Editing a minibinder against FlaF

The target is the flagellar protein FlaF from Methylobacterium.

Target sequence: MSYGASAYAKVSQTALSPREAEAAVLIKAASRLQAVQADWENQKGGLPEALNFNQKVWTIIAGAATAPESPLPEPIKTSIAQLSVFVFRRMIDTLIEPSAEKLSALISINHNIAAGLRT

Starting binder sequence: MIFPAFIRALLNDDNDSVLDEFYDAYKSDLESRAASSSSDSSDDSSLSRSIRQIFSLIFAFDFLNNKFEKKRR

Co-folded model of the target and the binder:
Amino acid sequence: MSYGASAYAKVSQTALSPREAEAAVLIKAASRLQAVQADWENQKGGLPEALNFNQKVWTIIAGAATAPESPLPEPIKTSIAQLSVFVFRRMIDTLIEPSAEKLSALISINHNIAAGLRT
Amino acid sequence: MIFPAFIRALLNDDNDSVLDEFYDAYKSDLESRAASSSSDSSDDSSLSRSIRQIFSLIFAFDFLNNKFEKKRR
Repeated sequence: MSYGASAYAKVSQTALSPREAEAAVLIKAASRLQAVQADWENQKGGLPEALNFNQKVWTIIAGAATAPESPLPEPIKTSIAQLSVFVFRRMIDTLIEPSAEKLSALISINHNIAAGLRT
Repeated sequence: MIFPAFIRALLNDDNDSVLDEFYDAYKSDLESRAASSSSDSSDDSSLSRSIRQIFSLIFAFDFLNNKFEKKRR
């Protein structure tokens, strides 16, 4: 079915793509985690909220990217899924035993994935 | 439209309700896919296993975070 393809292509040229939206949300999640990490003594009370925001973002991204209707290549779907497992495990571990150091991997992963989505 | 609503949630820092709506939808979708993949005997791929792990981890995180959130004032 290619009806509407021309119209959609035209609209896509003038609107944010789903990948650009996902990248922006990943960066926002990383920034919230960085704020907690940067001033741990005064900001660690906000850790559960920052982790929860990141968890929601990754649930959406993992669900959307790995869905059967996703146009992503199967190796990319698998890589995203495996990375998501690590992210969720790290967030749970950080919730159970909080430390600022554990946030570094989460922040880096979000930035790297966001950079990859922009292309 | 779903796409504009997701963008508005991102642009409006104090409005997490749209994010929660998308989260609930994708969490439910992952739950369904995790259940289906365990019954699909032809596909024991890394992707299928990871989806099952992802849902289990989402559930655990949400449970722990909700309990922790309720205790903070």

Every structure and binding outcome here comes from computational prediction, and none has been measured.

Round 1. Which way do M to S at position 1 and I to N at position 7 shift the binder's affinity? Result: Upward; predicted affinity rises over the starting design. Binder S1, in the opening loop, grazes target R19, whereas M1 had no lasting partner. In the first helix, N7 gives up the nonpolar contacts I7 made with target L16 and A21. Elsewhere, binder F6 gains target E22 and binder L19 gains target I60. The edited side chains do not readily explain the gain, and neither can be credited alone. This design becomes the reference, the one to beat.

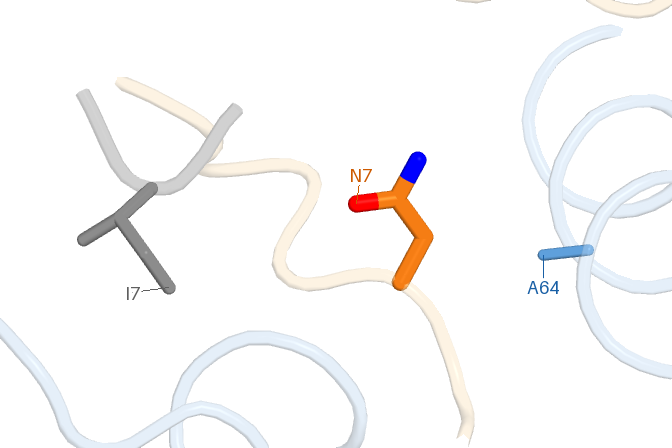
I to N at position 7 near target A64, with the old binder laid onto the new pose, the old side chain gray, the new one orange and target residues blue. Only one of the repeated predictions is pictured each time, with dashes for its possible hydrogen bonds; some don't hold up in repeat predictions, and the text doesn't count them.

Round 2. With F to Y at position 3, would you call the binder stronger or weaker? Result: Neither; predicted binding is comparable. Binder F3, in the opening loop, rests against target L117, while the more polar Y3 finds no consistent partner. That contact seems to matter little at this stage. The reference stays.

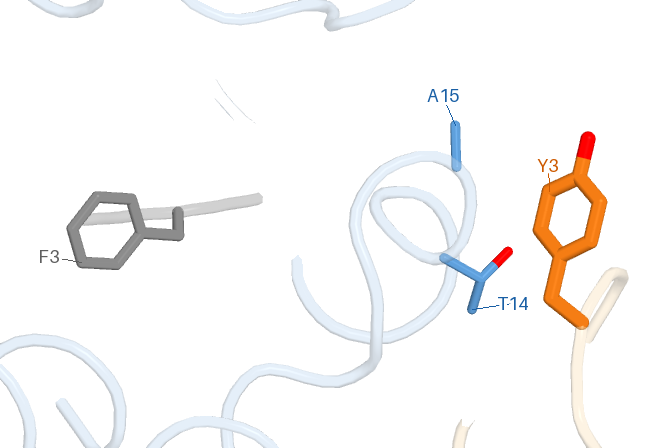
F to Y at position 3 with target T14 and A15, the old binder laid onto the new pose.

Round 3. Are N to A at position 7, L to D at 57 and F to Y at 61 expected to increase affinity? Result: No; a large decrease is expected. The variant cannot be placed reliably on the target. In the reference, the third helix sets L57 against target V85, F88, R89 and I92, and F61 against a patch including target L51, M91, I92 and L95. Burying aspartate's charge or tyrosine's hydroxyl among such greasy side chains is plausibly costly, though no edit is isolated. All are dropped.

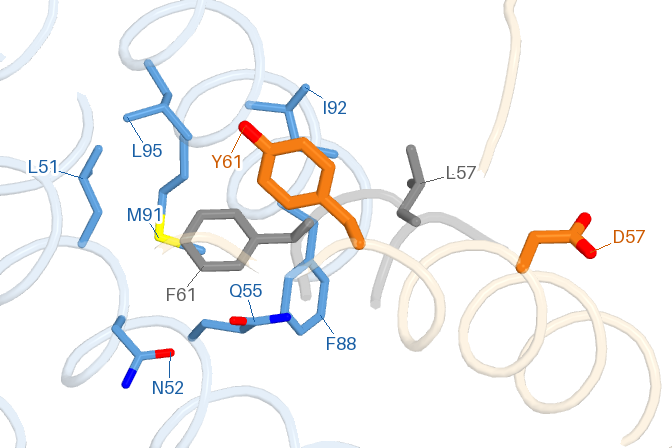
F to Y at position 61 and L to D at 57, with target L51, N52, Q55, F88, M91, I92 and L95.

Round 4. Suppose only improved variants are worth making: does N to Y at position 65 qualify? Result: It qualifies; predicted binding goes up. Binder N65, in the third helix, only skims target P48, N52 and L95. Y65 settles against P48 and N52, probably because a broad ring can cover a proline as a short amide cannot. Binder R72 also gains a salt bridge to target E49. The edit joins the reference.

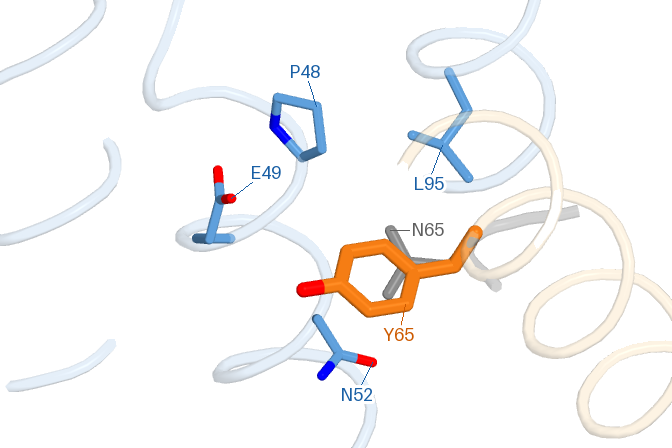
N to Y at position 65 with target P48, E49, N52 and L95.

Round 5. Do F to I at position 22, F to H at 61 and E to F at 69 compromise binding? Result: They don't; they are predicted to strengthen it. In the second helix, binder I22 keeps the contact with target I60. Binder H61 loses target M91 but retains L51, Q55, I92 and L95 and hydrogen bonds to N52, which seems to suit a site that is part greasy, part polar. Binder E69 had no regular partner, whereas F69 extends the third helix's nonpolar face onto target P48 and L95. The credit cannot be divided, and all three edits carry forward.

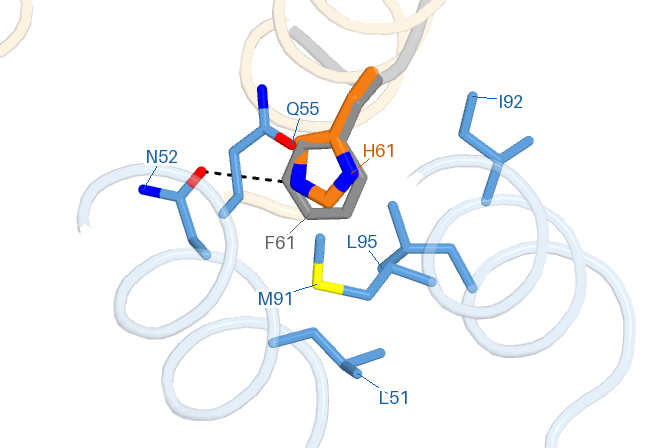
F to H at position 61 with target L51, N52, Q55, M91, I92 and L95.

Round 6. In which direction do I to L at position 2, R to L at 33 and I to V at 58 move affinity? Result: Downward; predicted affinity drops sharply. Binder I2 lies against target R19, L72 and L117 and hydrogen bonds through its backbone to E22; L2 holds none of these. Binder R33, in the second helix, hydrogen bonds to the backbone of target G63 and T66 and to the T66 side chain; L33 merely leans on T66 and P68. The shorter V58 keeps target F88 but loses T59. Any of these losses could contribute, and the reference stands.

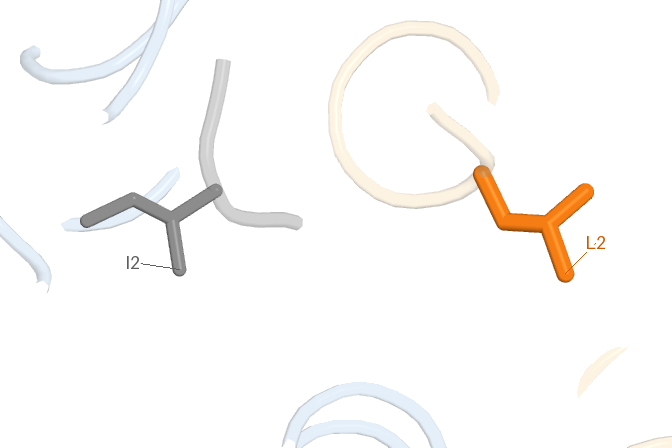
I to L at position 2, the old binder laid onto the new pose, with no target residue near enough to draw.

Round 7. Would R to E at position 8 and Y to Q at 26 make a stronger or a weaker binder? Result: Neither; the prediction is much as before. In the first helix, binder E8 keeps R8's contact with target L16, adds T14 and hydrogen bonds to the L16 backbone, so this loop appears to accept either charge. In the second helix, binder Q26 retains target I60 and G63 but loses A64. Small gains and losses may cancel. Neither edit is kept.

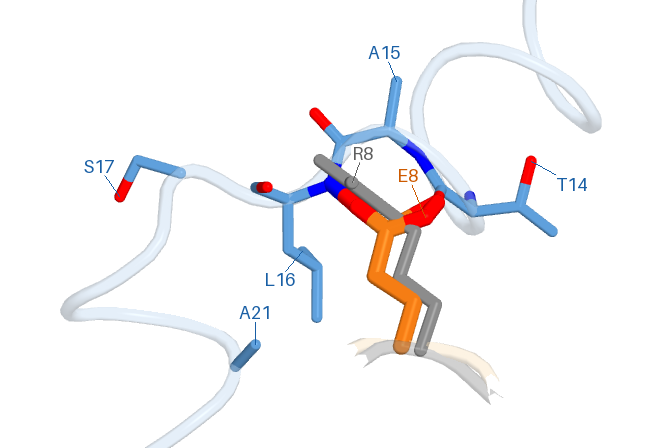
R to E at position 8 with target T14, A15, L16, S17 and A21.

Round 8. Should P to A at position 4 and R to L at 33 raise affinity? Result: No; a decrease is expected. Binder P4 only brushes target E22, and A4 loses even that. The neighboring S1 and F3 also lose hydrogen bonds to target E22, perhaps because the loop loosens without proline. Binder L33 again trades the hydrogen bonds to target G63 and T66 for nonpolar contact, here with P68. Both variants carrying L33 fare worse, suggesting that arginine's hydrogen bonds matter, although the edit is never tested alone. The reference is unchanged.

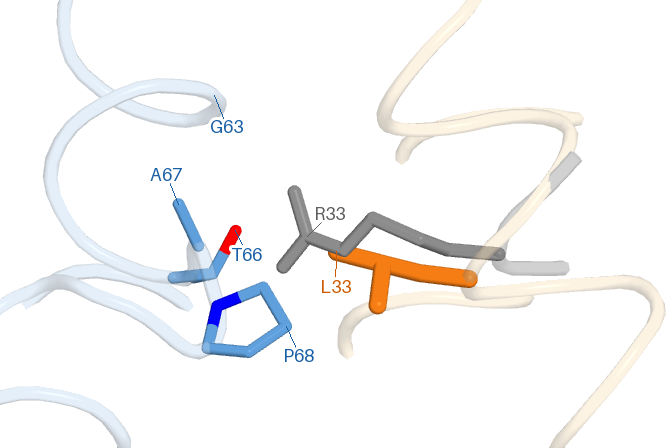
R to L at position 33 with target G63, T66, A67 and P68.

Round 9. If the budget covers only improvements, does L to I at position 64 make the cut? Result: It doesn't; predicted binding is flat. Binder L64, in the third helix, sits against target I96, while I64 lightly touches I92, L95 and I96. The residues match in size and greasiness, and their branching seems unimportant here. Leucine stays.

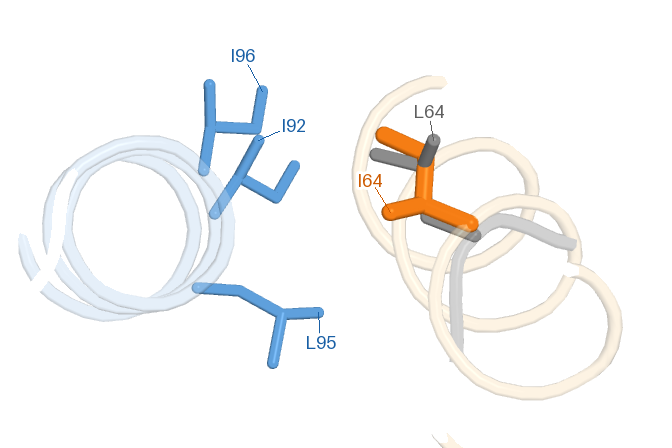
L to I at position 64 with target I92, L95 and I96.

Round 10. Does R to N at position 8 compromise binding? Result: No; modelled binding is intact. The shorter N8 loses target L16 and just reaches A21, and binder L10 loses target V25. With arginine, glutamate and asparagine all faring similarly, position 8 appears to contribute little in this reference, which keeps R8.

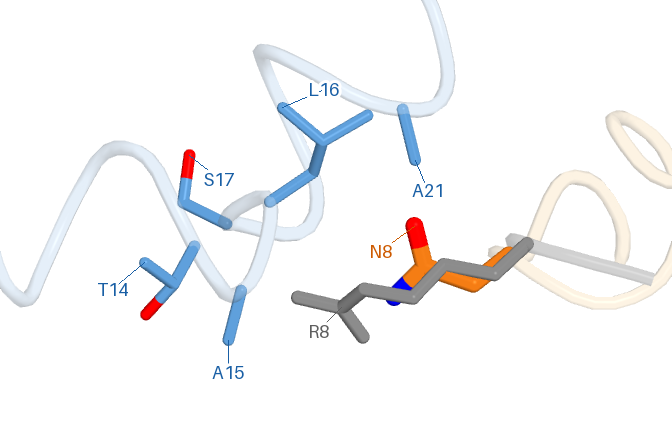
R to N at position 8 with target T14, A15, L16, S17 and A21.

Round 11. Which way does affinity go with A to P at position 5, I to S at 54 and L to I at 64? Result: Neither way; predicted affinity is about unchanged. Binder I54, in the third helix, contacts target A62, A81, S84, V85 and F88, and the small, polar S54 keeps only F88. Meanwhile binder P5 sits more firmly on target I60 than A5 did, and binder I64 shifts from target I96 to L95. Proline might compensate, but the contacts do not explain why so large a loss at 54 is tolerated. Nothing carries forward.

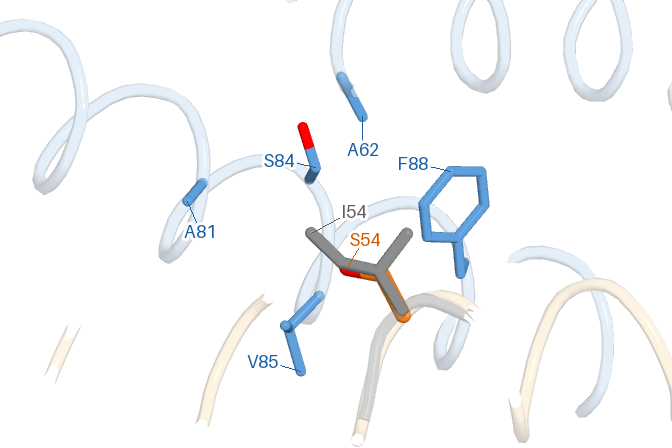
I to S at position 54 with target A62, A81, S84, V85 and F88.

Round 12. If L to E at position 19 were made, would the binder be stronger or weaker? Result: Far weaker, by prediction. No dependable bound arrangement emerges. Binder L19, in the second helix, lies against target F53 and K56. Glutamate might seem a good partner for that lysine, but leucine probably serves by covering the aromatic ring and the lysine's hydrocarbon stem, a job a charged group does poorly. This lone edit shows how sensitive the position is, and L19 stays.

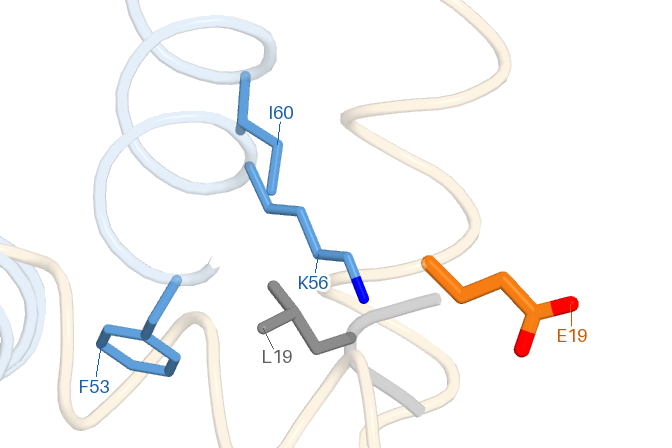
L to E at position 19 with target F53, K56 and I60, the variant laid onto the earlier design's pose.

Round 13. Are Q to D at position 53 and I to V at 58 expected to improve affinity? Result: No; little change is expected. In the third helix, binder Q53 rests on target V85, while D53 makes only glancing contact with V85 and R89, without a salt bridge. Binder V58 keeps both target T59 and F88 this time, suggesting that valine alone does not explain round 6. The reference holds.

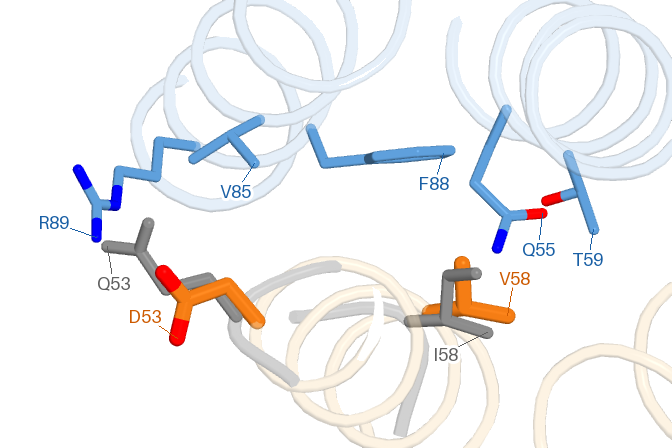
I to V at position 58 and Q to D at 53, with target Q55, T59, V85, F88 and R89.

Round 14. With only improvements worth pursuing, do N to A at position 7, Y to A at 23 and Y to Q at 26 qualify? Result: They qualify; predicted binding goes up. Binder A7 meets target A21 and E22, where N7 had no stable contact. Binder A23 keeps tyrosine's contacts with target K56 and T59 and adds I60, while binder Q26 exchanges target A64 for T59. Binder I2 also gains target I61, A65 and I80. Smaller side chains may let the helices sit closer, but the gain belongs to the set, as Q26 brought none in round 7. This is the new reference.

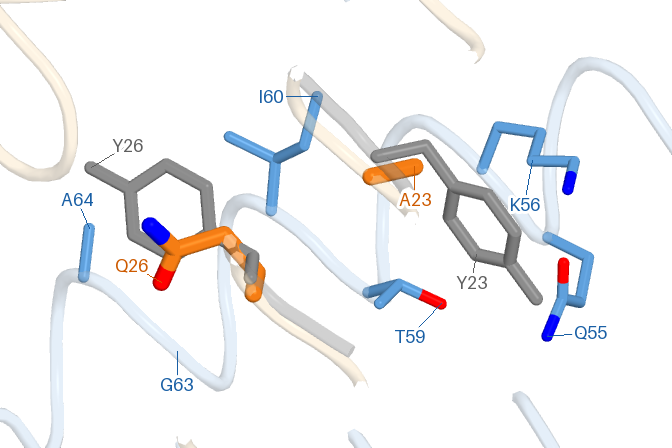
Y to Q at position 26 and Y to A at 23, with target Q55, K56, T59, I60, G63 and A64.

Round 15. Is binding compromised by A to V at position 7, R to K at 8 and F to Y at 69? Result: Yes; predicted binding suffers badly. Binder V7 keeps target A21 but loses E22. Binder K8 loses R8's hydrogen bonds to the backbone of target T14 and L16. Binder Y69 retains target P48 and L95 and adds a hydrogen bond to the L95 backbone. Binder I2 loses target I61, A65 and I80, so the trouble probably lies near the start of the binder chain. Since position 8 tolerated earlier changes, crowding by valine is a candidate, though unproven. The edits are discarded.

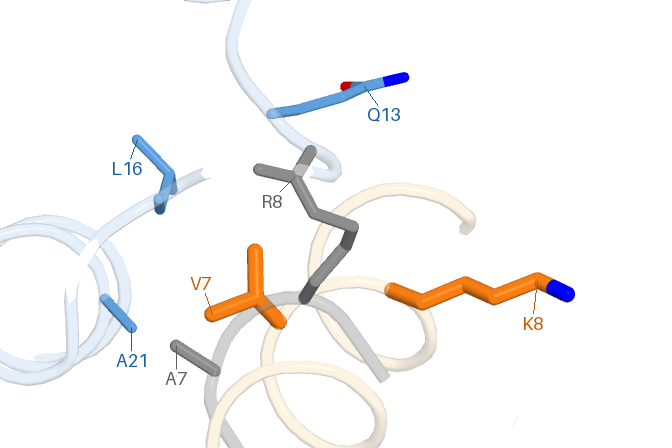
A to V at position 7 and R to K at 8, with target Q13, L16 and A21, the old binder laid onto the new pose.

Round 16. How does affinity respond to L to A at position 30, I to L at 58 and Y to F at 65? Result: It is predicted to fall steeply. The variant has no trustworthy placement on the target. In the reference, binder L30 covers target G63, binder I58 meets target T59 and F88, and binder Y65 meets target P48 and N52. Alanine may be too short to reach the glycine, leucine changes the shape at 58, and phenylalanine removes a hydroxyl. Their effects cannot be separated, and none is kept.

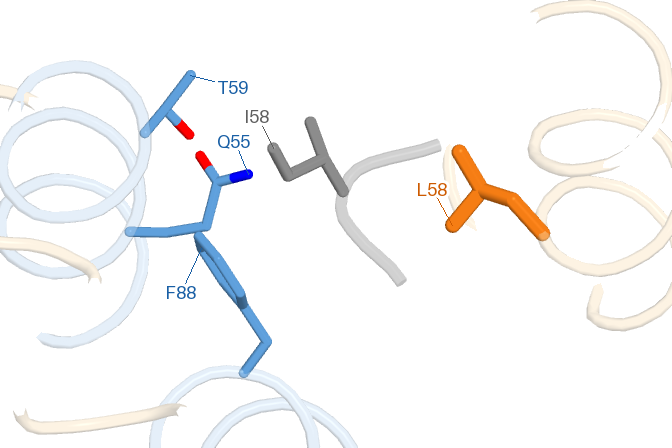
I to L at position 58 with target Q55, T59 and F88, the variant laid onto the earlier design's pose.

Round 17. Would I to L at position 2 give a stronger or a weaker binder? Result: Neither; computed binding is comparable. Binder L2 loses target I61 but keeps A65, I80, L117 and the backbone hydrogen bond to E22, and adds a backbone hydrogen bond with A65. Either aliphatic side chain seems to fit in this reference, which casts doubt on L2 as the sole cause of round 6. Isoleucine stays.

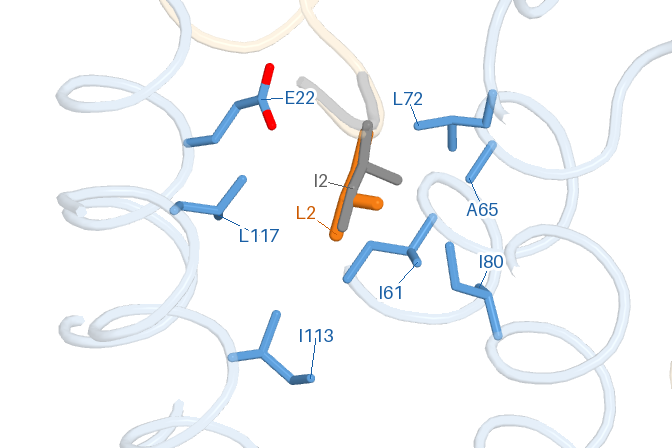
I to L at position 2 with target E22, I61, A65, L72, I80, I113 and L117.

The best design overall is that of round 14, predicted to bind far better than the start, with a confidently modelled interface. It carries S1, A7, I22, A23, Q26, H61, Y65 and F69.

Final binder sequence: SIFPAFARALLNDDNDSVLDEIADAQKSDLESRAASSSSDSSDDSSLSRSIRQIFSLIFAHDFLYNKFFKKRR

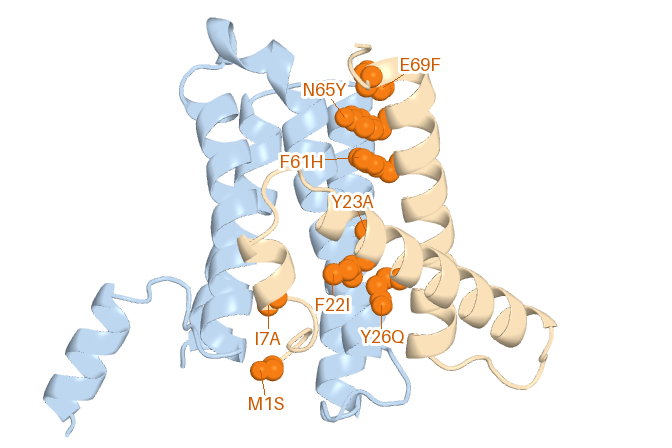
The whole final complex, with the target pale blue, the binder pale orange and side chains that differ from the start as orange spheres.

What does FlaF want from a binder? The predictions favor a broad, mostly nonpolar face with a few well-placed hydrogen bonds. In the binder's second helix, they favor leucine at 19 against target F53 and K56, and arginine at 33 bonding to target G63 and T66. Between these, the slimmer A23 and Q26 suit target T59 and I60 as part of a set, and L30 covers target G63.

In the third helix, the predictions favor aliphatic residues at 57 and 58 around target F88, histidine at 61 beside target Q55, I92 and L95, and aromatic rings at 65 and 69 over target P48; only Y65's gain is isolated. Near the chain's start, they favor isoleucine or leucine at 2 against target A65, I80 and L117, with alanine at 7 facing target A21. Binder positions 53, 54 and 64 appear more forgiving.

The clearest thing to avoid is glutamate at binder position 19. Aspartate at 57, leucine at 33, valine at 7 and alanine at 30 are also suspect, though each appears only alongside other edits in variants predicted to bind worse.